# Varying a nanobody against the exodeoxyribonuclease 7 small subunit

The target was the exodeoxyribonuclease 7 small subunit from Verrucomicrobiota.

Target sequence: MNVTFEEALSSLEKVVETLETGDIPLAELVKKYEEGLMFLKICENQLKDAELKIQQISQDNTQTTFNGLE

Starting nanobody, numbered sequentially rather than by an antibody scheme: QVQLVETGGGLVQAGGSLRLSCAASGNIITTFFDGWFRQAPGKQRELVAAIFKRGGTKYADSVKGRFTISRDNTKGSVYLQMNSLKPEDTAVYYCAAFLFASSGPPGRYWGRGTQVTVSS

Co-folded model of the target and the binder:
């Protein structure tokens, strides 16, 4: 269904925990954090898209028939 | 808006000590980790110390045993205690915060940097 912002944030927190407890070289720390940050940005965009679709549904709620399909 | 301000740099003789401070301001939701970077002339900026949300710390081999990173959660400040300084430690030192704030994008935030010069 949807990957929530909370799920993406939790994934980033787990990445950071792995960096804290693991043997990763210090020079790699920022790179690995920024890879995890990309997941958070993707979910942020999905939230914006979902918000726009909700607004669209609210504006088009009487147009329920999809013409020519189904 | 998140702002980071470093203080505590200066000129010191080899064998001396300095304590750098980094004050963070803004509506910070969470901090994942903080770090101190340094950049010597003609070299790439390198991470020398990091402190994590849960208090774990990591250091570059070149500073291990001499530098200590710490954080005061009450003041929202991060510190770098630098002992037994060497001329090779001469650099601009930057604090960085890896955080999520209510009024800005999640990511990495930098201070303006503070010069540390260690004379022989």
């Amino acid at each position: 269904m949807n990957v929530t912002f909370e799920e993406a944030l939790s994934s980033l927190e787990k990445v950071v925990e792995t960096l804290e407890t693991g043997d990763i070289p210090l020079a790699e720390l920022v790179k690995k954090y920024e890879e995890g940050l990309m997941f958070l940005k993707i979910c942020e965009n999905q939230l914006k898209d979902a918000e726009l679709k909700i607004q669209q549904i609210s504006q088009d709620n009487t147009q329920t028939t999809f013409n020519g399909l189904e | 808006q998140v702002q980071l301000v470093e203080t505590g740099g200066g000129l010191v003789q080899a064998g001396g000590s300095l304590r750098l401070s980094c004050a963070a301001s803004g509506n910070i939701i969470t901090t994942f980790f903080d770090g101190w970077f340094r950049q010597a002339p003609g070299k790439q900026r390198e991470l020398v110390a990091a402190i994590f949300k849960r208090g774990g710390t990591k250091y570059a081999d070149s500073v291990k045993g001499r530098f200590t990173i710490s954080r005061d959660n009450t003041k929202g400040s991060v510190y770098l205690q630098m002992n037994s300084l060497k001329p090779e430690d001469t650099a601009v030192y930057y604090c960085a915060a890896f955080l999520f704030a209510s009024s800005g994008p999640p990511g990495r935030y930098w201070g303006r940097g503070t010069q540390v010069t260690v004379s022989s």

All structures and binding effects described here were computed, and none was measured.

## Mutant 1

Changing the nanobody's Leu99 to Pro, in CDR3, was predicted to boost binding. Leucine had only grazed target Tyr33, whereas the proline's backbone formed a hydrogen bond with it. Proline restricts backbone motion and may have held the loop in a useful shape. The pose also shifted, moving binder Phe32 from target Leu9 and Leu12 toward Leu19, and binder Phe52 from target Val16 toward Thr21 and Gly22. This mutant became the template for further substitutions.

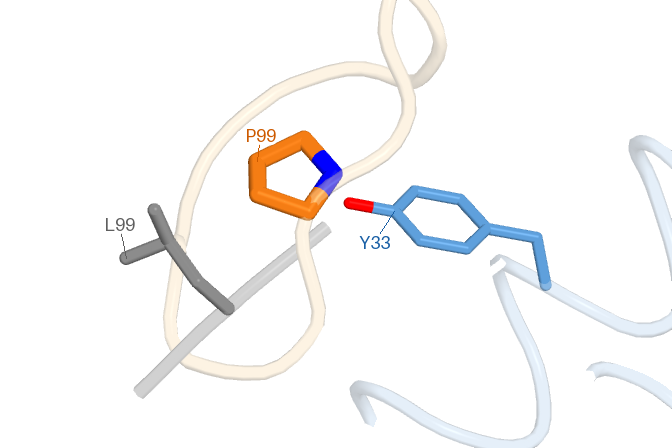
Leu99 to Pro beside target Tyr33, with the old side chain gray, the new one orange and target residues blue. Here and below, any dashes link polar atoms that lie close in one sampled model; the text follows the consensus of the predictions, so the two can differ.

## Mutant 2

With the nanobody substitutions Phe33 to Tyr, Phe98 to Val and Phe100 to Tyr, predicted binding was greatly reduced. In the template, Phe33 (CDR1) had rested on target Leu19, Leu29 and Tyr33. In CDR3, Phe98 had met target Val30 and Tyr33, and Phe100 target Val16. Adding hydroxyls and removing a ring may have spoiled this largely hydrophobic fit, but the mutant could not be placed reliably. The template was kept.

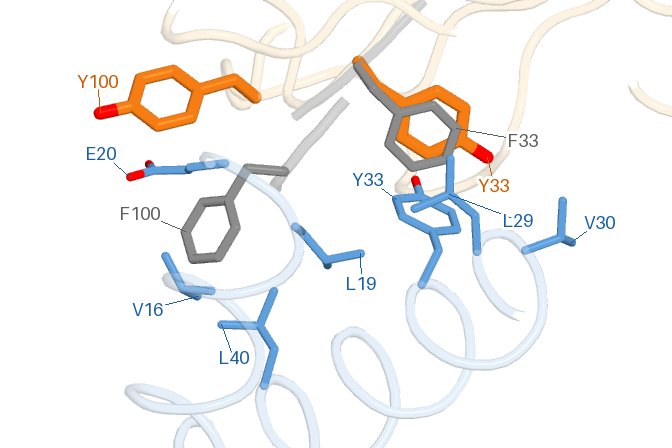
Binder Phe33 to Tyr and Phe100 to Tyr, overlaid on the template's pose near target Val16, Leu19, Leu29 and Tyr33.

## Mutant 3

Binder Phe33 to Leu, on its own, was predicted to diminish binding sharply and was dropped. No dependable pose emerged. Leucine is also hydrophobic, so the site formed by target Leu19, Leu29 and Tyr33 probably needed the size and flat shape of the phenyl ring.

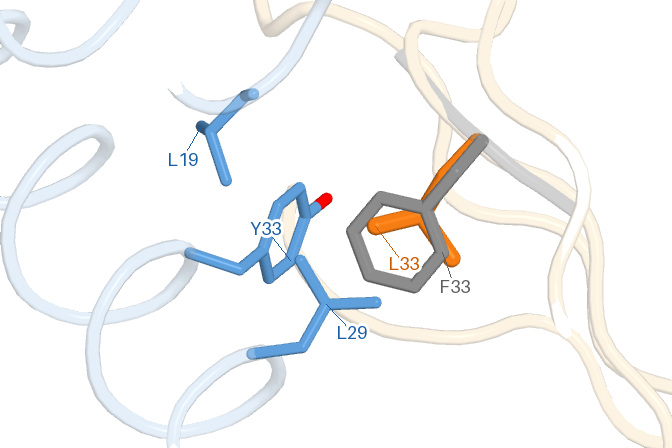
Binder Phe33 to Leu, overlaid on the template's pose among target Leu19, Leu29 and Tyr33.

## Mutant 4

A nanobody carrying Phe33 to Val, Arg54 to Leu and Pro106 to Tyr was predicted to bind more weakly and was set aside. Its placement was uncertain. Valine removed the ring at position 33, and leucine could not reproduce the salt bridges from Arg54 (CDR2) to target Glu17 and Glu20. Either could have mattered, as could the change at Pro106 (CDR3), although it had lacked a stable contact.

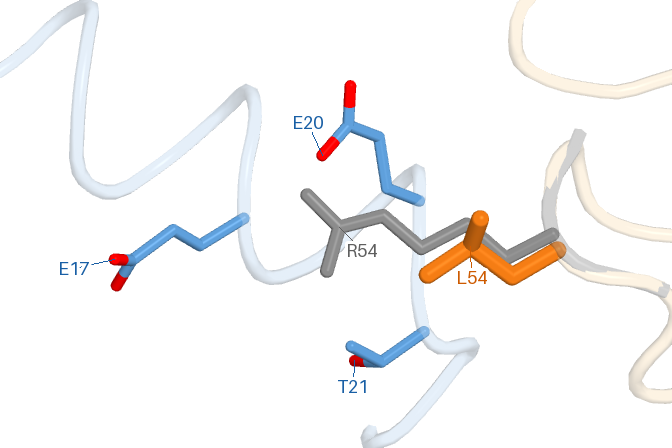
Binder Arg54 to Leu near target Glu17, Glu20 and Thr21.

## Mutant 5

Ala50 to Lys, Tyr59 to His and Gly104 to Ser made the nanobody far less likely to bind, by the model, and left its pose unresolved. In CDR2, Ala50 had brushed target Leu26 and Leu29, and Tyr59 had brushed Leu26. Gly104 in CDR3 had made no lasting contact. A long, charged lysine beside those leucines was a plausible but untested cause. The template stayed.

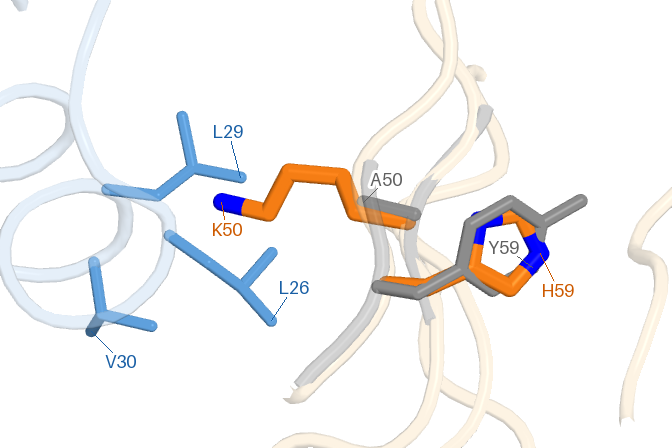
Binder Ala50 to Lys and Tyr59 to His, overlaid on the template's pose near target Leu26, Leu29 and Val30.

## Mutant 6

Combining binder Phe33 to His, Phe100 to Trp and Ser102 to Trp gave a large predicted loss, so none was retained. The model found no convincing arrangement. Histidine put a polar ring where phenylalanine had met target Leu19, Leu29 and Tyr33, while the tryptophans may have crowded CDR3.

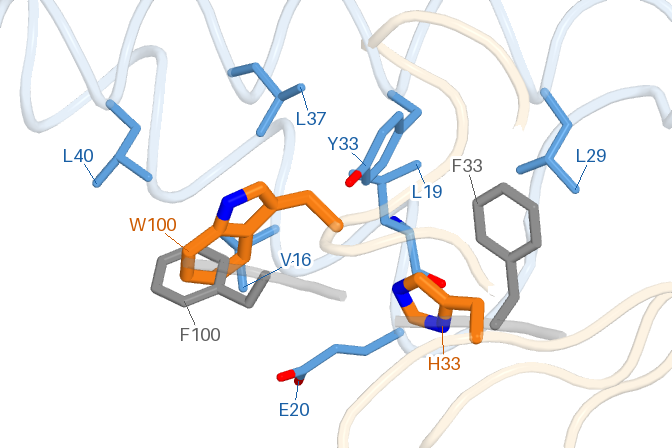
Binder Phe33 to His and Phe100 to Trp, overlaid on the template's pose near target Val16, Leu19, Leu29 and Tyr33.

## Mutant 7

With binder Phe32 to Arg, Lys53 to Arg and Phe100 to Leu, predicted binding was improved. Arg32 in CDR1 gave up the phenylalanine's contact with target Tyr33, but still lay along Val16 and Leu19 and added a salt bridge to Glu20. Arginine suits such a boundary, with a nonpolar stem and a charged tip.

Arg53 in CDR2 preserved the lysine's salt bridge to target Glu20. Leu100 left target Val16 and settled against Leu12, Tyr33, Gly36 and Leu37. Their separate contributions were unresolved, and all three entered the template.

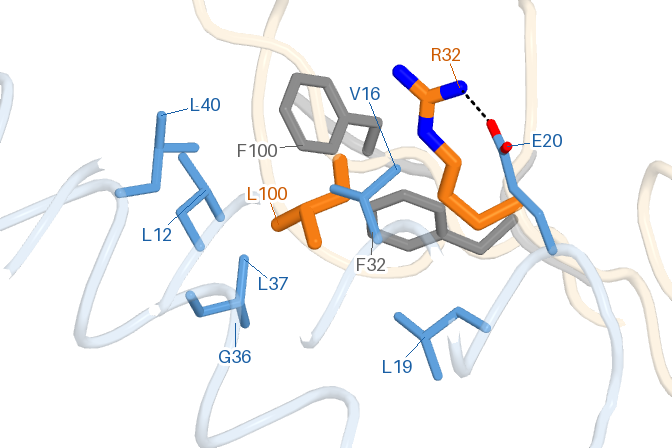
Binder Phe32 to Arg and Phe100 to Leu near target Leu12, Val16, Leu19, Glu20, Gly36 and Leu37.

## Mutant 8

Binder Ser102 to Leu was predicted to diminish binding, and the template was kept. The leucine reached target Leu40, where serine had held no stable contact. However, binder Phe52 and Arg54 both lost touch with target Thr21, and Arg54 lost its backbone hydrogen bond to Glu20. In this background, these CDR2 losses may have outweighed the new contacts.

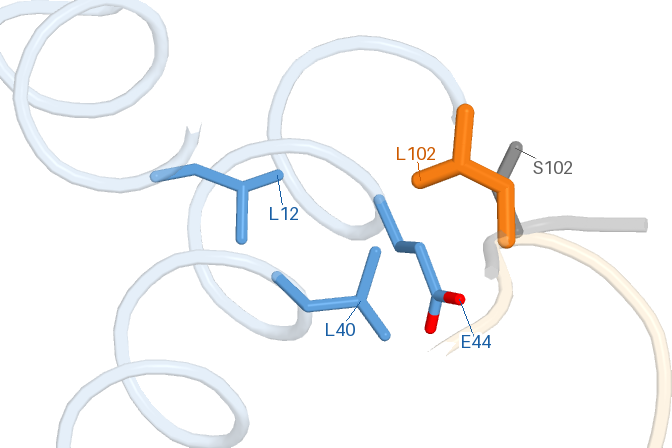
Binder Ser102 to Leu near target Leu12, Leu40 and Glu44.

## Mutant 9

Ala101 to Arg, Ser102 to Leu and Arg108 to Gly, all in the nanobody's CDR3, gave a large predicted gain and became the new template. Leu102 now lay against both Leu40 and Glu44 of the target. Arg101, like alanine, only skimmed target Leu40, and Gly108 gave up a salt bridge to target Glu34.

Elsewhere, Pro99 lost its hydrogen bond to target Tyr33, while binder Arg53 gained one to the target backbone at Glu20, as did Lys58 at Gly22 and Ile24. Since Leu102 alone had been unfavorable, one or both companion substitutions probably helped the loop seat differently.

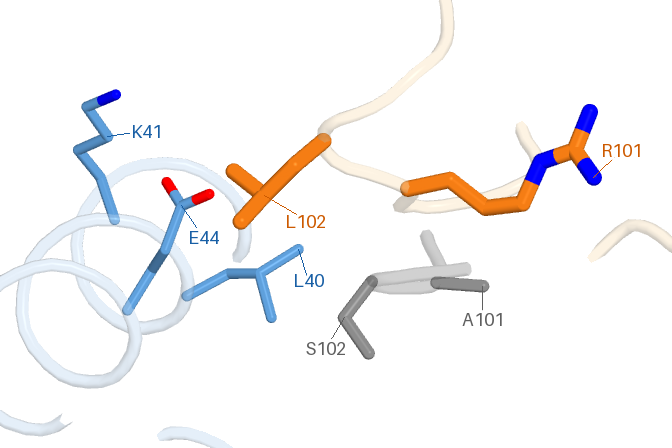
Binder Ala101 to Arg and Ser102 to Leu near target Leu40, Lys41 and Glu44, with the previous binder overlaid on the new pose.

## Mutant 10

The nanobody with Arg32 to Leu, Phe52 to Asn and Arg53 to Asn was predicted to bind more weakly and was not pursued. Leu32 kept hydrophobic contact with target Val16 and Leu19 but could not form the Glu20 salt bridge. Asn52 traded the ring's contacts with target Thr21, Gly22 and Leu29 for hydrogen bonds to the backbone of Leu19 and Glu20, and Asn53 also bonded to Glu20. These neutral bonds apparently did not repay the lost charge and packing.

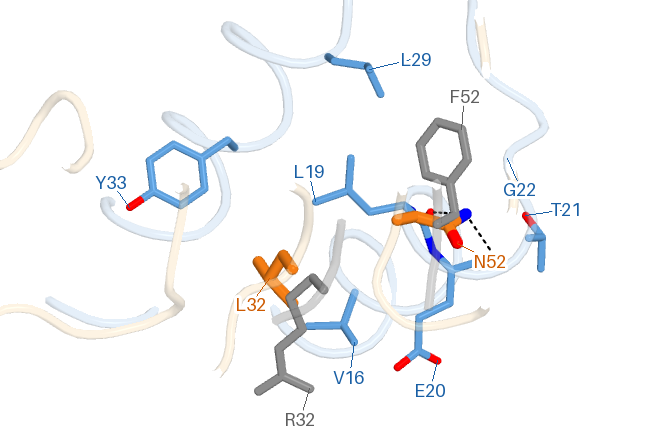
Binder Arg32 to Leu and Phe52 to Asn near target Val16, Leu19, Glu20, Thr21 and Leu29.

## Mutant 11

Returning binder Arg32 to Phe greatly reduced predicted binding. Phenylalanine touched the same target residues, Val16, Leu19 and Glu20, but without the salt bridge. Binder Arg53 and Leu100 also lost backbone hydrogen bonds, although Pro99 regained one. This single substitution suggested that the charge at position 32 helped anchor the wider interface. Arg32 stayed.

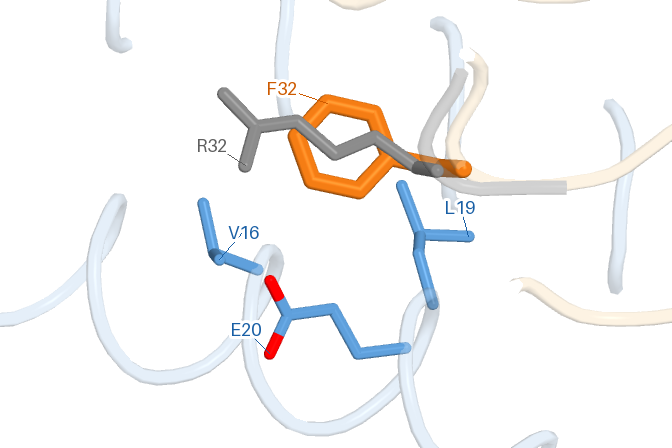
Binder Arg32 to Phe beside target Val16, Leu19 and Glu20.

## Mutant 12

Binder Arg32 to Ile, Phe52 to Gln and Pro106 to Gln were together predicted to diminish binding greatly, and were discarded. Isoleucine kept the arginine's neighbors but lost the salt bridge to target Glu20. Gln52 bonded to the target backbone at Thr18, Leu19 and Gly22 while leaving Leu29, and Gln106 lost the proline's light contact with target Tyr33 and Leu37. Even a new salt bridge from binder Lys58 to target Asp23 evidently did not compensate.

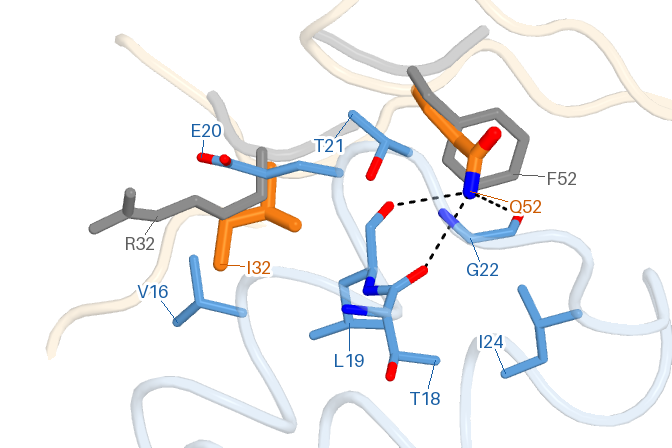
Binder Arg32 to Ile and Phe52 to Gln near target Val16, Thr18, Leu19, Glu20 and Gly22.

## Mutant 13

After Phe98 to Met, Leu100 to Asn and Leu102 to Ala, the nanobody was far less likely to bind, by the model. No trustworthy pose remained. The original CDR3 side chains had covered target Tyr33, Gly36, Leu37, Leu40 and Glu44, and more flexible, more polar or smaller replacements probably covered that helix poorly. The template was retained.

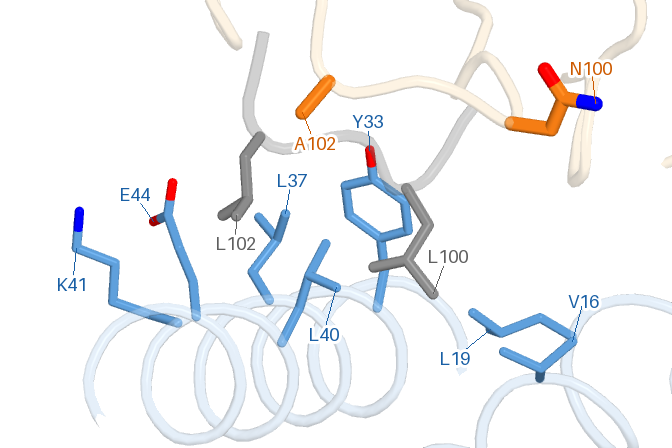
Binder Leu100 to Asn and Leu102 to Ala, overlaid on the template's pose near target Tyr33, Leu37, Leu40 and Glu44.

## Mutant 14

Binder Phe52 to Pro, Arg54 to Ile and Pro99 to Ala produced a large predicted loss and were not carried forward. With the pose uncertain, the causes could only be inferred. Isoleucine removed the charge that had paired with target Glu17 and Glu20, while proline removed a ring from target Leu29 and may have distorted CDR2. Pro99 had only grazed target Tyr33.

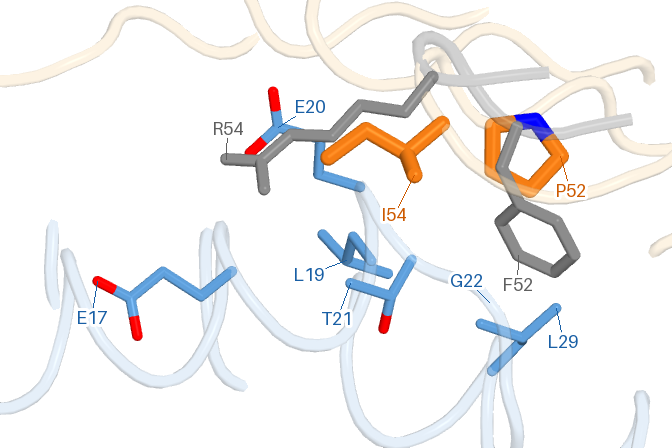
Binder Phe52 to Pro and Arg54 to Ile near target Glu17, Glu20, Thr21 and Leu29.

## Mutant 15

With binder Lys58 to Met, Leu100 to Phe and Pro106 to Ala, predicted binding was much reduced, and the template stood. The model could not settle on a pose. Methionine lacked the amino group that had bonded to the target backbone at Gly22 and Ile24, and phenylalanine may have been too bulky beside target Gly36 and Leu37. Pro106 had made only faint contacts.

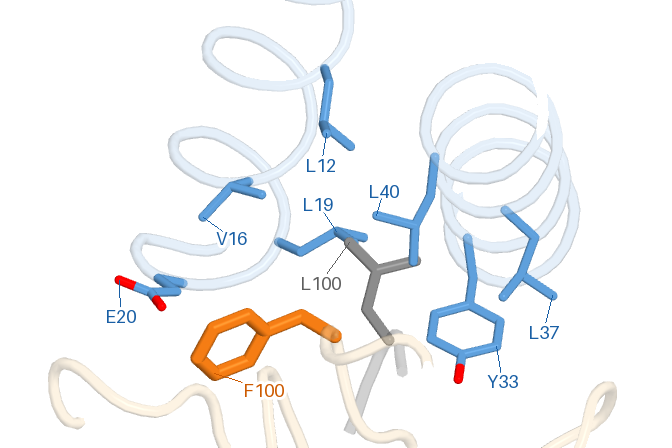
Binder Leu100 to Phe, overlaid on the template's pose near target Leu12, Val16, Tyr33 and Leu37.

## Mutant 16

A nanobody with Arg32 to Phe, Leu100 to Tyr and Pro106 to Val was predicted to bind far more weakly and was dropped. It could not be positioned with confidence. Phe32, unable to pair with target Glu20, had already caused a large predicted loss alone, so little could be concluded about the other substitutions.

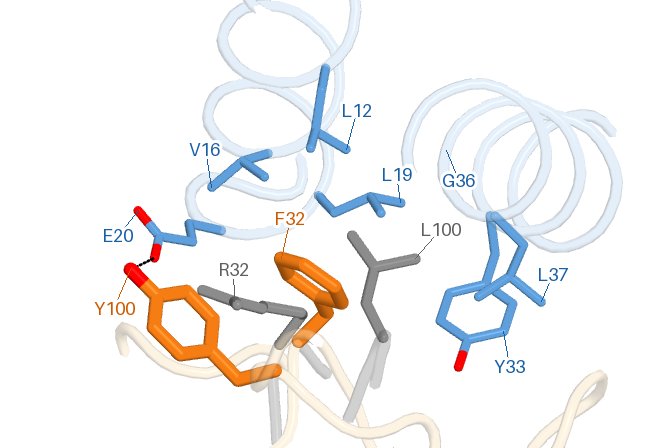
Binder Arg32 to Phe and Leu100 to Tyr near target Val16, Glu20, Tyr33 and Leu37.

## Mutant 17

Binder Tyr59 to Leu left predicted binding essentially unchanged. Both side chains merely brushed target Leu26, consistent with a peripheral position. The template kept its tyrosine.

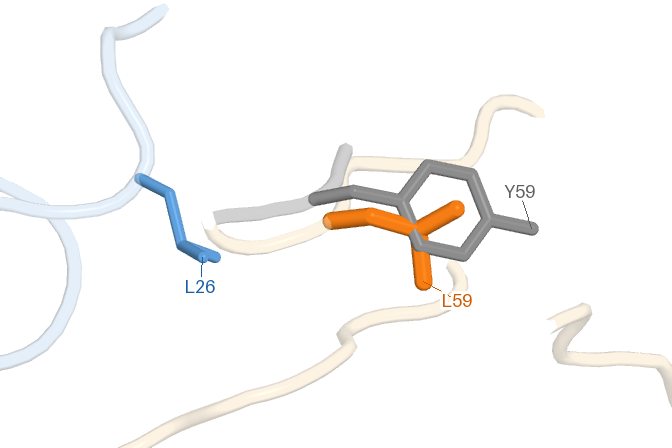
Binder Tyr59 to Leu near target Leu26.

## Mutant 18

Reverting binder Leu102 to Ser was predicted to diminish binding. Serine formed a hydrogen bond to target Glu44 but gave up the leucine's packing against Leu40 and Glu44. Leucine, unfavorable in Mutant 8, was thus preferred alongside Arg101 and Gly108, and it was kept.

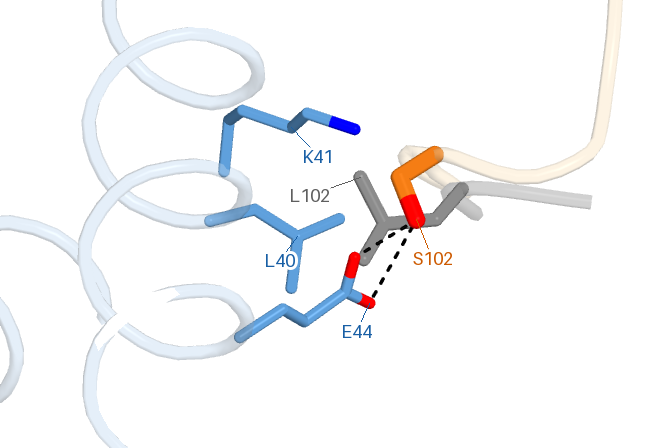
Binder Leu102 to Ser near target Leu40, Lys41 and Glu44.

## What the predictions favor

Mutant 9 was the best design overall, with a confidently modelled interface and far better predicted binding than the starting nanobody. It carried Arg32, Arg53, Pro99, Leu100, Arg101, Leu102 and Gly108.

Final sequence: QVQLVETGGGLVQAGGSLRLSCAASGNIITTRFDGWFRQAPGKQRELVAAIFRRGGTKYADSVKGRFTISRDNTKGSVYLQMNSLKPEDTAVYYCAAFPLRLSGPPGGYWGRGTQVTVSS

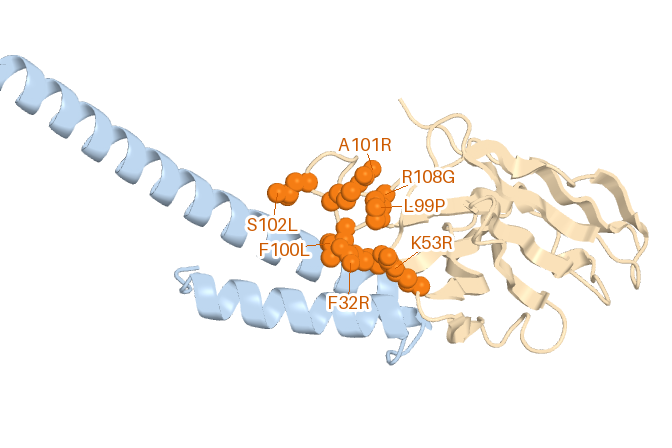
The final complex, with the target pale blue, the nanobody pale orange and side chains that differ from the start as orange spheres.

The predictions favor a hydrophobic center. Binder Phe33 covers target Leu19, Leu29 and Tyr33, and even leucine was a poor replacement. Around it, binder Phe52 and Phe98 meet target Leu29 and Tyr33, respectively, while framework Phe37 and Leu47 cover target Val30, Leu26 and Leu29.

At the target's acidic edge, the predictions favor positive charge. Binder Arg32 pairs with Glu20 and has the clearest support. Binder Arg54 pairs with Glu17 and Glu20, while Arg53 and Lys58 bond to the nearby target backbone.

Along target Tyr33 to Glu44, they favor leucines at binder positions 100 and 102, in a loop containing Pro99. Leu102 helped only with Arg101 and Gly108 present, and Leu100 was never tested alone.

The predictions argue against replacing binder Phe33, neutralizing the arginines facing target Glu20, or trading hydrophobic packing for extra hydrogen bonds. Aromatic or polar replacements for binder Leu100 and lysine at position 50 also warrant caution, although these fared poorly only in combination with other substitutions.